# Shaping a minibinder against a WbuC cupin domain

A tyrosine sits in a loop of the target, the cupin domain of a WbuC cupin fold metalloprotein, with alanine, glutamine and proline close by in sequence. This loop and a neighboring strand form much of the site facing a 93-residue minibinder.

Target sequence: MKQITLSDMQQQSAAAAASPRLRAHRNLHPELTDPVQRLAIAMEPGTYVRPHRHPHTFELLLPLSGRFLVLHFDDEGKVLRRAILGEESRVLETEAGVWHAVLSLDPGGIIFEVKQGAYQPVSEQDSAAWAPAEGETSCAELMAWYATAQPGDDGKSAFIKK

Starting binder: GTTFFSSNEDDDYYLYLPSSEKYKAYDKKTLGYKEVTKDEVKSKFDKLPELPKSEDDLSDDTSYAEEDDDYIFYEYEDEDGNIVYIGFDRKKR

All structures and binding outcomes here come from computation, and none is measured.

The tyrosine is target Tyr119. In the starting model, binder Phe4, Tyr33, Glu66 and Tyr85 surround it, while binder Tyr13 and Tyr26 rest against target Gln120. Binder residues 64 to 68 run past target Arg21, His25 and Asn27. Each variant adds mutations to the best design so far and is compared with it.

## 1. Y13W

For the Y13W variant, we expect stronger binding than for the starting design. Binder Tyr13, in the second strand, lies against target Gln120, Pro121 and Ser123. Tryptophan keeps the packing on Gln120 and Pro121 and hydrogen bonds to Ser123 and the Pro121 backbone. Binder Tyr26 also gains a hydrogen bond to target Gln120. Indole probably suits this loop because it combines a broad face with a hydrogen bond donor. Y13W is carried forward.

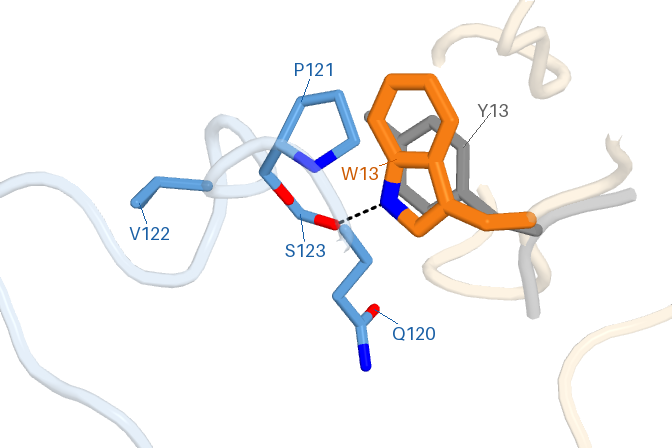
Y13W beside target Gln120, Pro121 and Ser123, with the old side chain gray, the new one orange and target residues blue. The close-ups each come from a single predicted structure, whose polar contacts are dashed; the description keeps to bonds found in a majority of the models.

## 2. E67G

Set against the best design so far, the E67G variant ranks lower for predicted binding. Binder Glu67, in the fifth strand, only grazes target His25, and glycine makes no lasting contact. Binder Glu66 and Phe73 gain contacts with target Tyr119, but binder Asp11, Trp13 and Asp68 lose interactions with target Gln125, Ser123 and Asn27, respectively. Glycine's flexibility may let this particular interface shift. Glu67 stays.

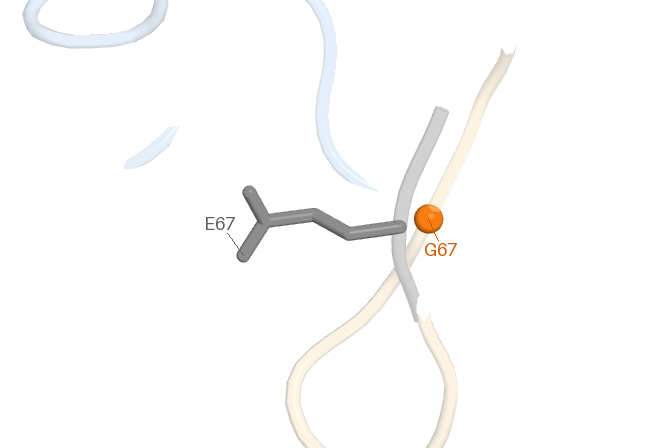
E67G, with no target residue near enough to be drawn.

## 3. N8K

The predicted effect of N8K on binding is neutral. Position 8 lies in a binder loop, where neither asparagine nor lysine holds a steady contact with the target, so the added charge seems to find no partner. The mutation is set aside.

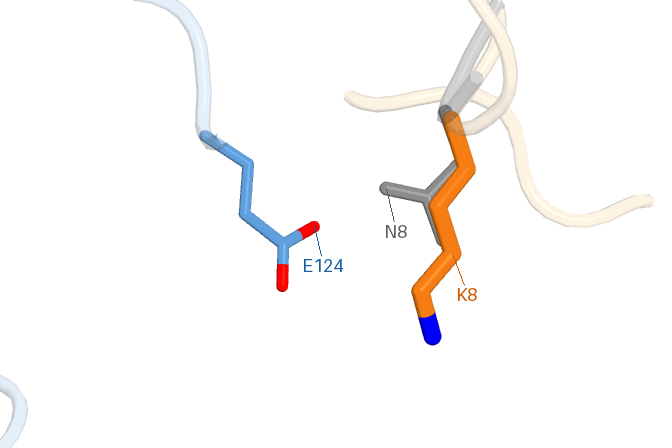
N8K with target Glu124.

## 4. F4L/W13Y

The binder with F4L/W13Y is predicted to fall far short of the best design so far. Binder Phe4, in the first strand, touches target Leu32, Tyr119 and Pro121; the smaller leucine no longer reaches Leu32. Restoring tyrosine at binder position 13 gives up the hydrogen bonds to target Pro121 and Ser123. That reversal plausibly explains part of the loss, but F4L's share is not isolated. Both mutations are dropped.

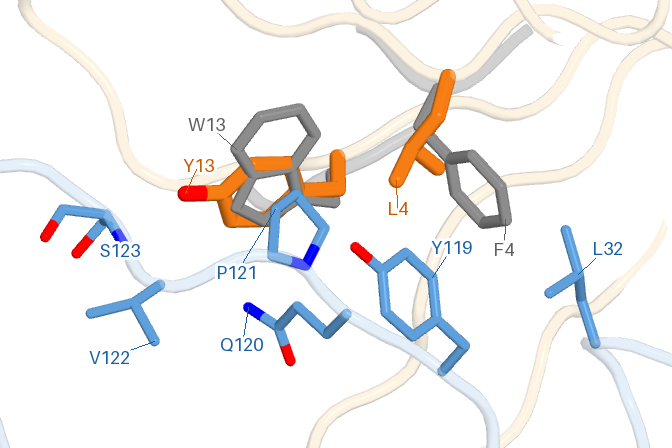
F4L/W13Y with target Leu32, Tyr119, Gln120, Pro121 and Ser123.

## 5. Y33Q/E66I

Y33Q/E66I weakens predicted binding sharply. Binder Tyr33, in the fourth strand, rests on target Ala118 and hydrogen bonds to the Tyr119 backbone, whereas binder Glu66 only brushes the target in this design. The variant cannot be placed reliably, so its contacts are unknown. Trading a rigid ring for flexible glutamine is a plausible cause, though E66I may contribute. Neither is kept.

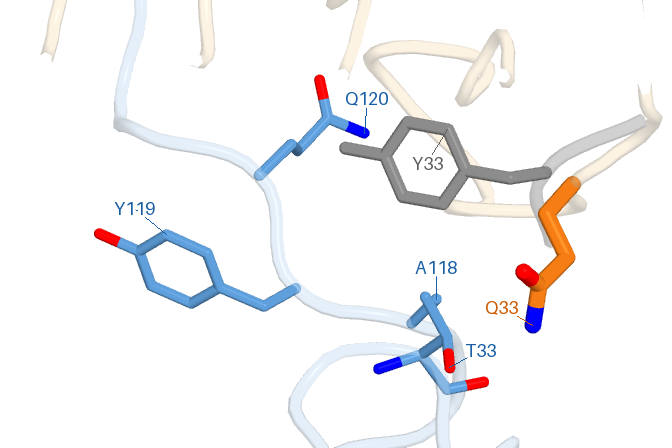
Y33Q, laid onto the earlier design's pose, with target Thr33, Ala118, Tyr119 and Gln120.

## 6. D11A/L31M/Y33Q/E66S

D11A/L31M/Y33Q/E66S makes the modelled binder far less sticky toward the target, and its position is again uncertain. Alanine removes the binder loop carboxylate that hydrogen bonds to target Gln125. Methionine replaces binder Leu31, which nestles against target His56 and Gln116 and pairs its backbone with Ala118. Y33Q recurs from the previous variant, which casts suspicion on it without separating it from the other mutations. All are discarded.

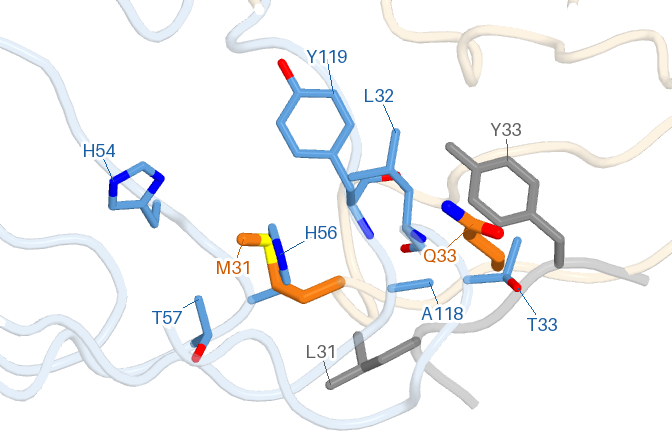
L31M and Y33Q, laid onto the earlier design's pose, with target Leu32, His56, Ala118 and Tyr119.

## 7. F73L

With F73L, binding is expected to be weaker than for the best design so far. Binder Phe73, in the sixth strand, covers target Leu32. Leucine touches target Tyr119 instead, and binder Tyr71 takes up contact with Leu32, while binder Asp69 loses its packing on target Arg26. Leucine is still hydrophobic, so the ring's size and shape probably matter here. Phe73 stays.

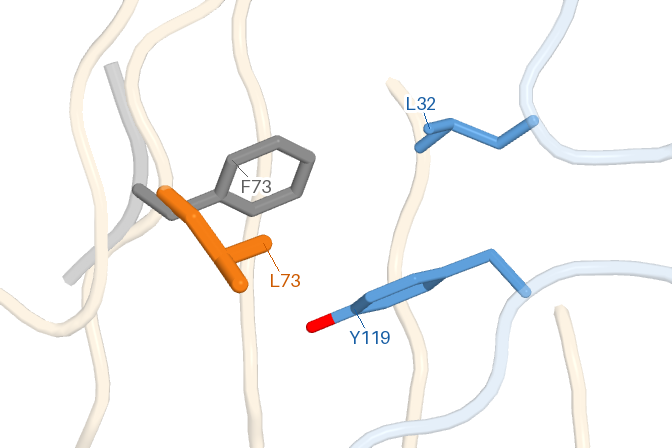
F73L with target Leu32 and Tyr119.

## 8. Y26S

Compared with the best design so far, the Y26S variant ranks far lower for predicted binding. Binder Tyr26, in the third strand, lies across target Ala118 and Gln120 and hydrogen bonds to the latter. With serine, no dependable binding arrangement emerges. Serine retains a hydroxyl but presumably lacks the reach and surface to replace the ring. This single mutation marks Tyr26 as important, and the tyrosine remains.

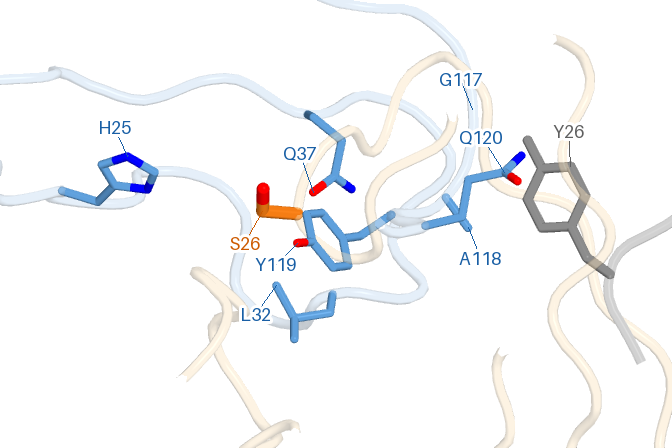
Y26S, laid onto the earlier design's pose, with target Ala118, Tyr119 and Gln120.

## 9. T2I/N8K

The computed effect of T2I/N8K on binding is favorable. Binder Thr2, in the first strand, has no steady target contact, whereas isoleucine lightly touches target Leu32. Binder Lys8 still has no partner. Since N8K alone is neutral in the same background, T2I is the likelier source of the gain, perhaps by extending the nonpolar cover over Leu32. Both mutations are carried forward.

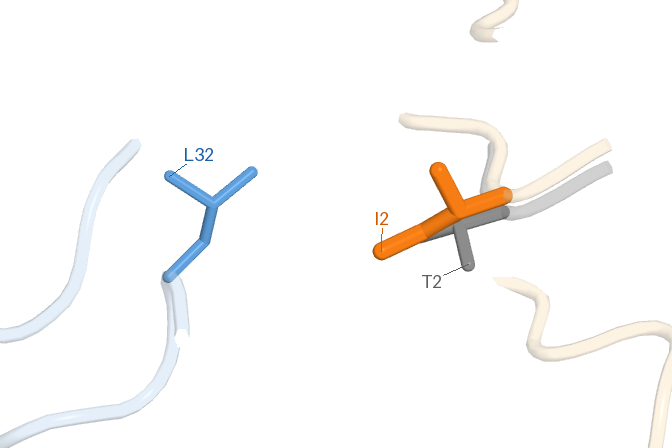
T2I with target Leu32.

## 10. L15R/A65S

The binder with L15R/A65S is predicted to underperform the best design so far. At binder position 15, in the second strand, leucine and arginine alike just skim target Thr33. Binder position 65 keeps its backbone hydrogen bond to target Arg21, and binder Ile2 and Asp69 even gain contacts. The contacts do not explain the decline, and both mutations are dropped.

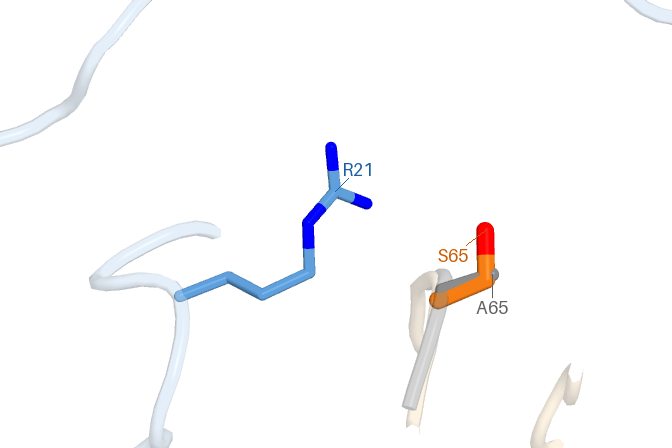
A65S with target Arg21.

## 11. E66W

E66W strengthens predicted binding. In the best design so far, binder Glu66, in the fifth strand, forms a salt bridge with target Arg21. Tryptophan gives this up and packs against target His25 and Tyr119. An exposed salt bridge competes with water and is often worth little, so burying a broad ring against other rings is probably the better bargain. E66W is carried forward.

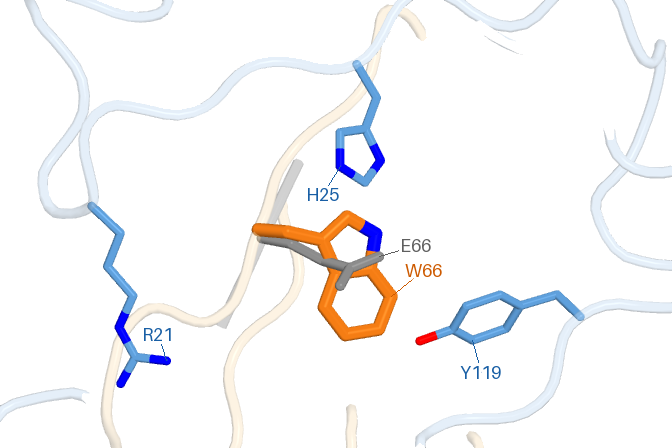
E66W with target Arg21, His25 and Tyr119.

## 12. A25I/G32V

A25I/G32V leaves the modelled binder about as sticky as before. Binder position 25, in the third strand, has no steady target contact with either side chain. In the fourth strand, binder Gly32 grazes target Ala118, while valine reaches target Pro35. Binder Tyr26 loses its hydrogen bond to target Gln120, which may offset the new packing. The pair is not kept.

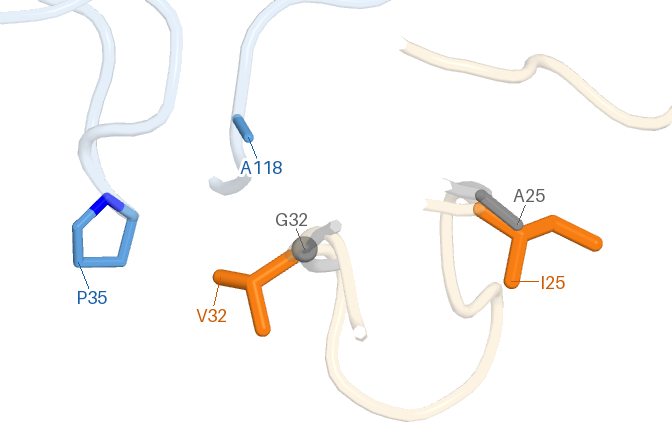
A25I/G32V with target Pro35 and Ala118.

## 13. E67G

For E67G in the present background, we expect binding on par with the best design so far. Binder residue 67 now pairs its backbone with that of target His25, and glycine preserves the pairing, which needs no side chain. The contrast with variant 2 suggests that glycine's cost depends on its surroundings, which now include binder Trp66. Glu67 is retained.

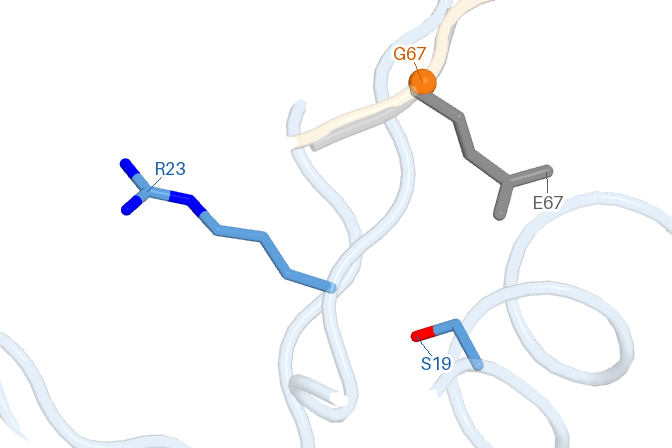
E67G with target Ser19 and Arg23.

## 14. D10S/G32V/D39E/I86V

Against the best design so far, the D10S/G32V/D39E/I86V variant ranks higher for predicted binding. Binder Val32 again packs on target Pro35. Binder Ser10, in a loop, brushes target Ser123 and Gln125, and binder Asp11 no longer sits close to the like charge of target Asp126. Binder positions 39, in the helix, and 86, in the seventh strand, make no steady target contact. Added packing and eased repulsion may both help, but no mutation is isolated. All four are carried forward.

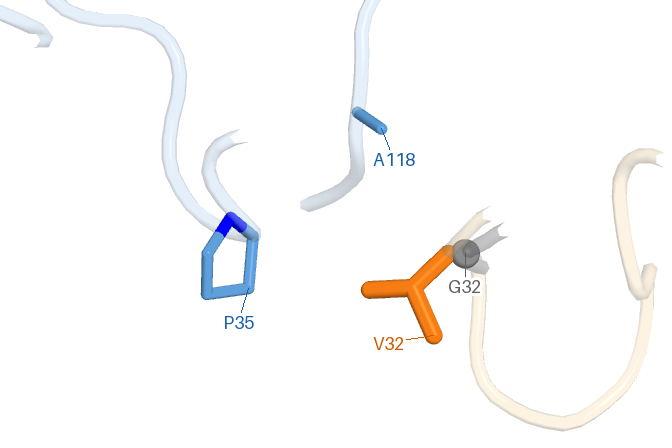
G32V with target Pro35 and Ala118.

## 15. F4L/Y26I/A65V/D68K

The predicted effect of F4L/Y26I/A65V/D68K is severely detrimental, and the binder has no trustworthy placement. It loses the rings at positions 4 and 26, which together touch target Leu32 and Ala118 through Pro121. Valine adds bulk beside target Arg21. Lysine reverses the charge of binder Asp68, a loop residue that rests on target His25 and hydrogen bonds to Asn27. Losing Tyr26 echoes variant 8, but any of these mutations could contribute. None is kept.

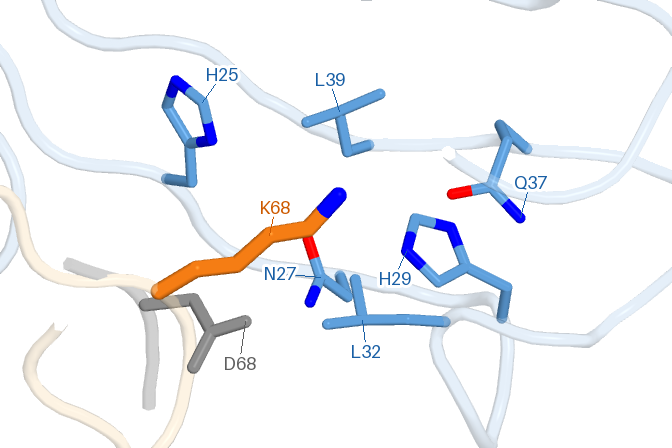
D68K, laid onto the earlier design's pose, with target His25, Asn27 and His29.

## 16. E67G

The binder with E67G is predicted to match the best design so far. As in variant 13, the backbone pairing with target His25 survives, supporting the view that the side chain adds little once this pairing is present. Glu67 remains.

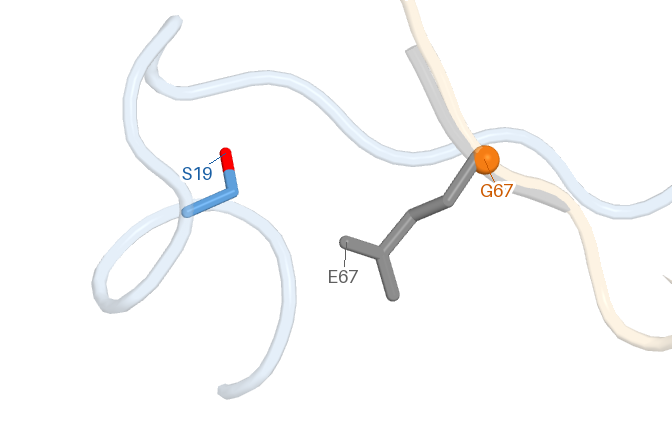
E67G with target Ser19.

## 17. D70N

D70N leaves predicted binding essentially as it is. Neither aspartate nor asparagine at this binder loop position engages the target steadily, so the charge appears dispensable. The mutation is not adopted.

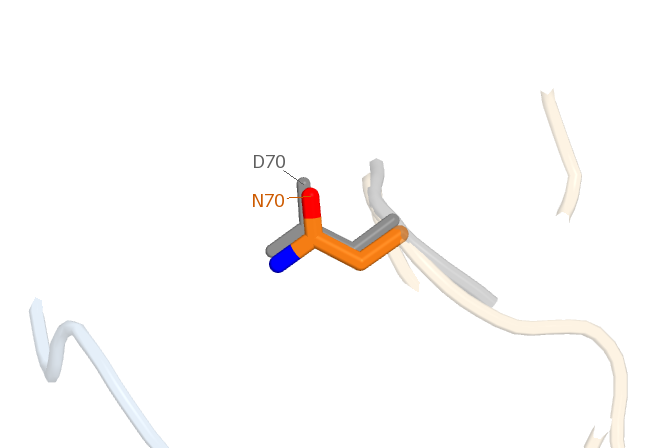
D70N, with no target residue near enough to be drawn.

## 18. Y33W

Y33W makes the binder neither more nor less sticky in the prediction. Tryptophan preserves the hydrogen bond to the backbone of target Tyr119 but shifts its packing from target Ala118 and Tyr119 to Thr33 and Gln120. Binder Tyr26, Leu31 and Tyr71 gain contacts, while binder Trp13 loses its packing on target Gln120. These exchanges apparently balance, and Tyr33 stays.

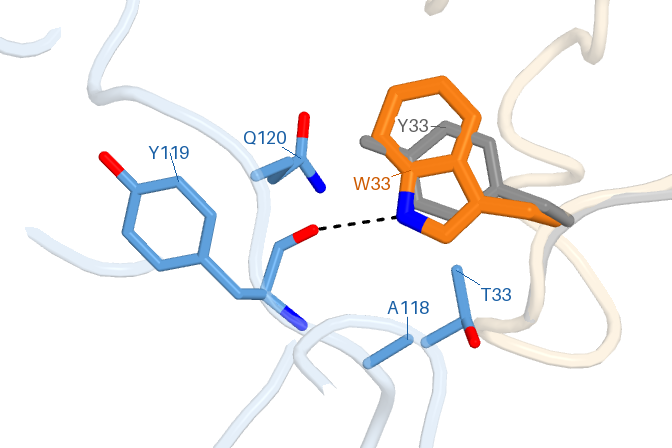
Y33W with target Thr33, Ala118, Tyr119 and Gln120.

## The resulting design

The best design overall is variant 14, which carries T2I/N8K/D10S/Y13W/G32V/D39E/E66W/I86V. Its predicted binding is far better than that of the starting design, and its interface is modelled with confidence.

Final binder: GITFFSSKESDDWYLYLPSSEKYKAYDKKTLVYKEVTKEEVKSKFDKLPELPKSEDDLSDDTSYAWEDDDYIFYEYEDEDGNIVYVGFDRKKR

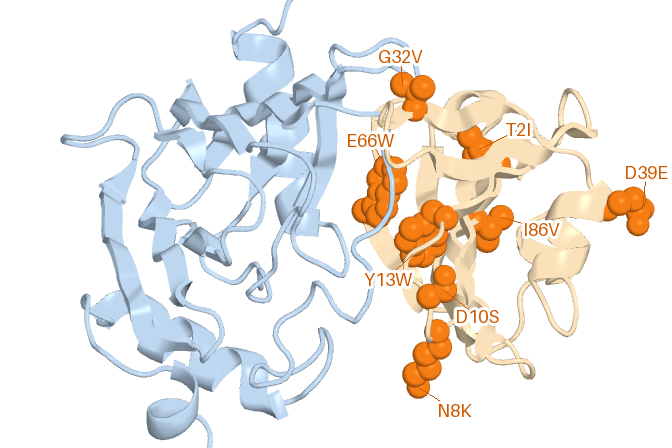
The final complex, with the target pale blue, the binder pale orange and side chains that differ from the start as orange spheres.

## What this target wants from a binder

The predictions favor aromatic side chains around the target loop from Ala118 to Ser123. On the binder, that means tryptophan at 13 for packing and hydrogen bonding, tyrosine at 26 against target Ala118 and Gln120, and tryptophan at 66 against target His25 and Tyr119. Binder position 33 accepts tyrosine or tryptophan, each hydrogen bonding to the target backbone. Target Leu32 appears to prefer nonpolar cover, supplied by binder Phe4 and Phe73 and perhaps helped by Ile2.

In the final model, binder Leu31 and Glu67 make backbone pairings with target Ala118 and His25, and binder Val32 covers target Pro35. Binder Asp68 hydrogen bonds to target Asn27, while binder Asp69 and Glu75 form salt bridges with target Arg26 and Arg21. The individual worth of these contacts is unsettled.

The predictions argue against shrinking the interface rings, most directly at binder positions 26 and 73 and, from combined mutations only, at 4 and 33. Crowding acidic residues near target Asp126 may also be unhelpful. Changing charge at binder positions that make no steady contact, such as 8 and 70, offers little on its own.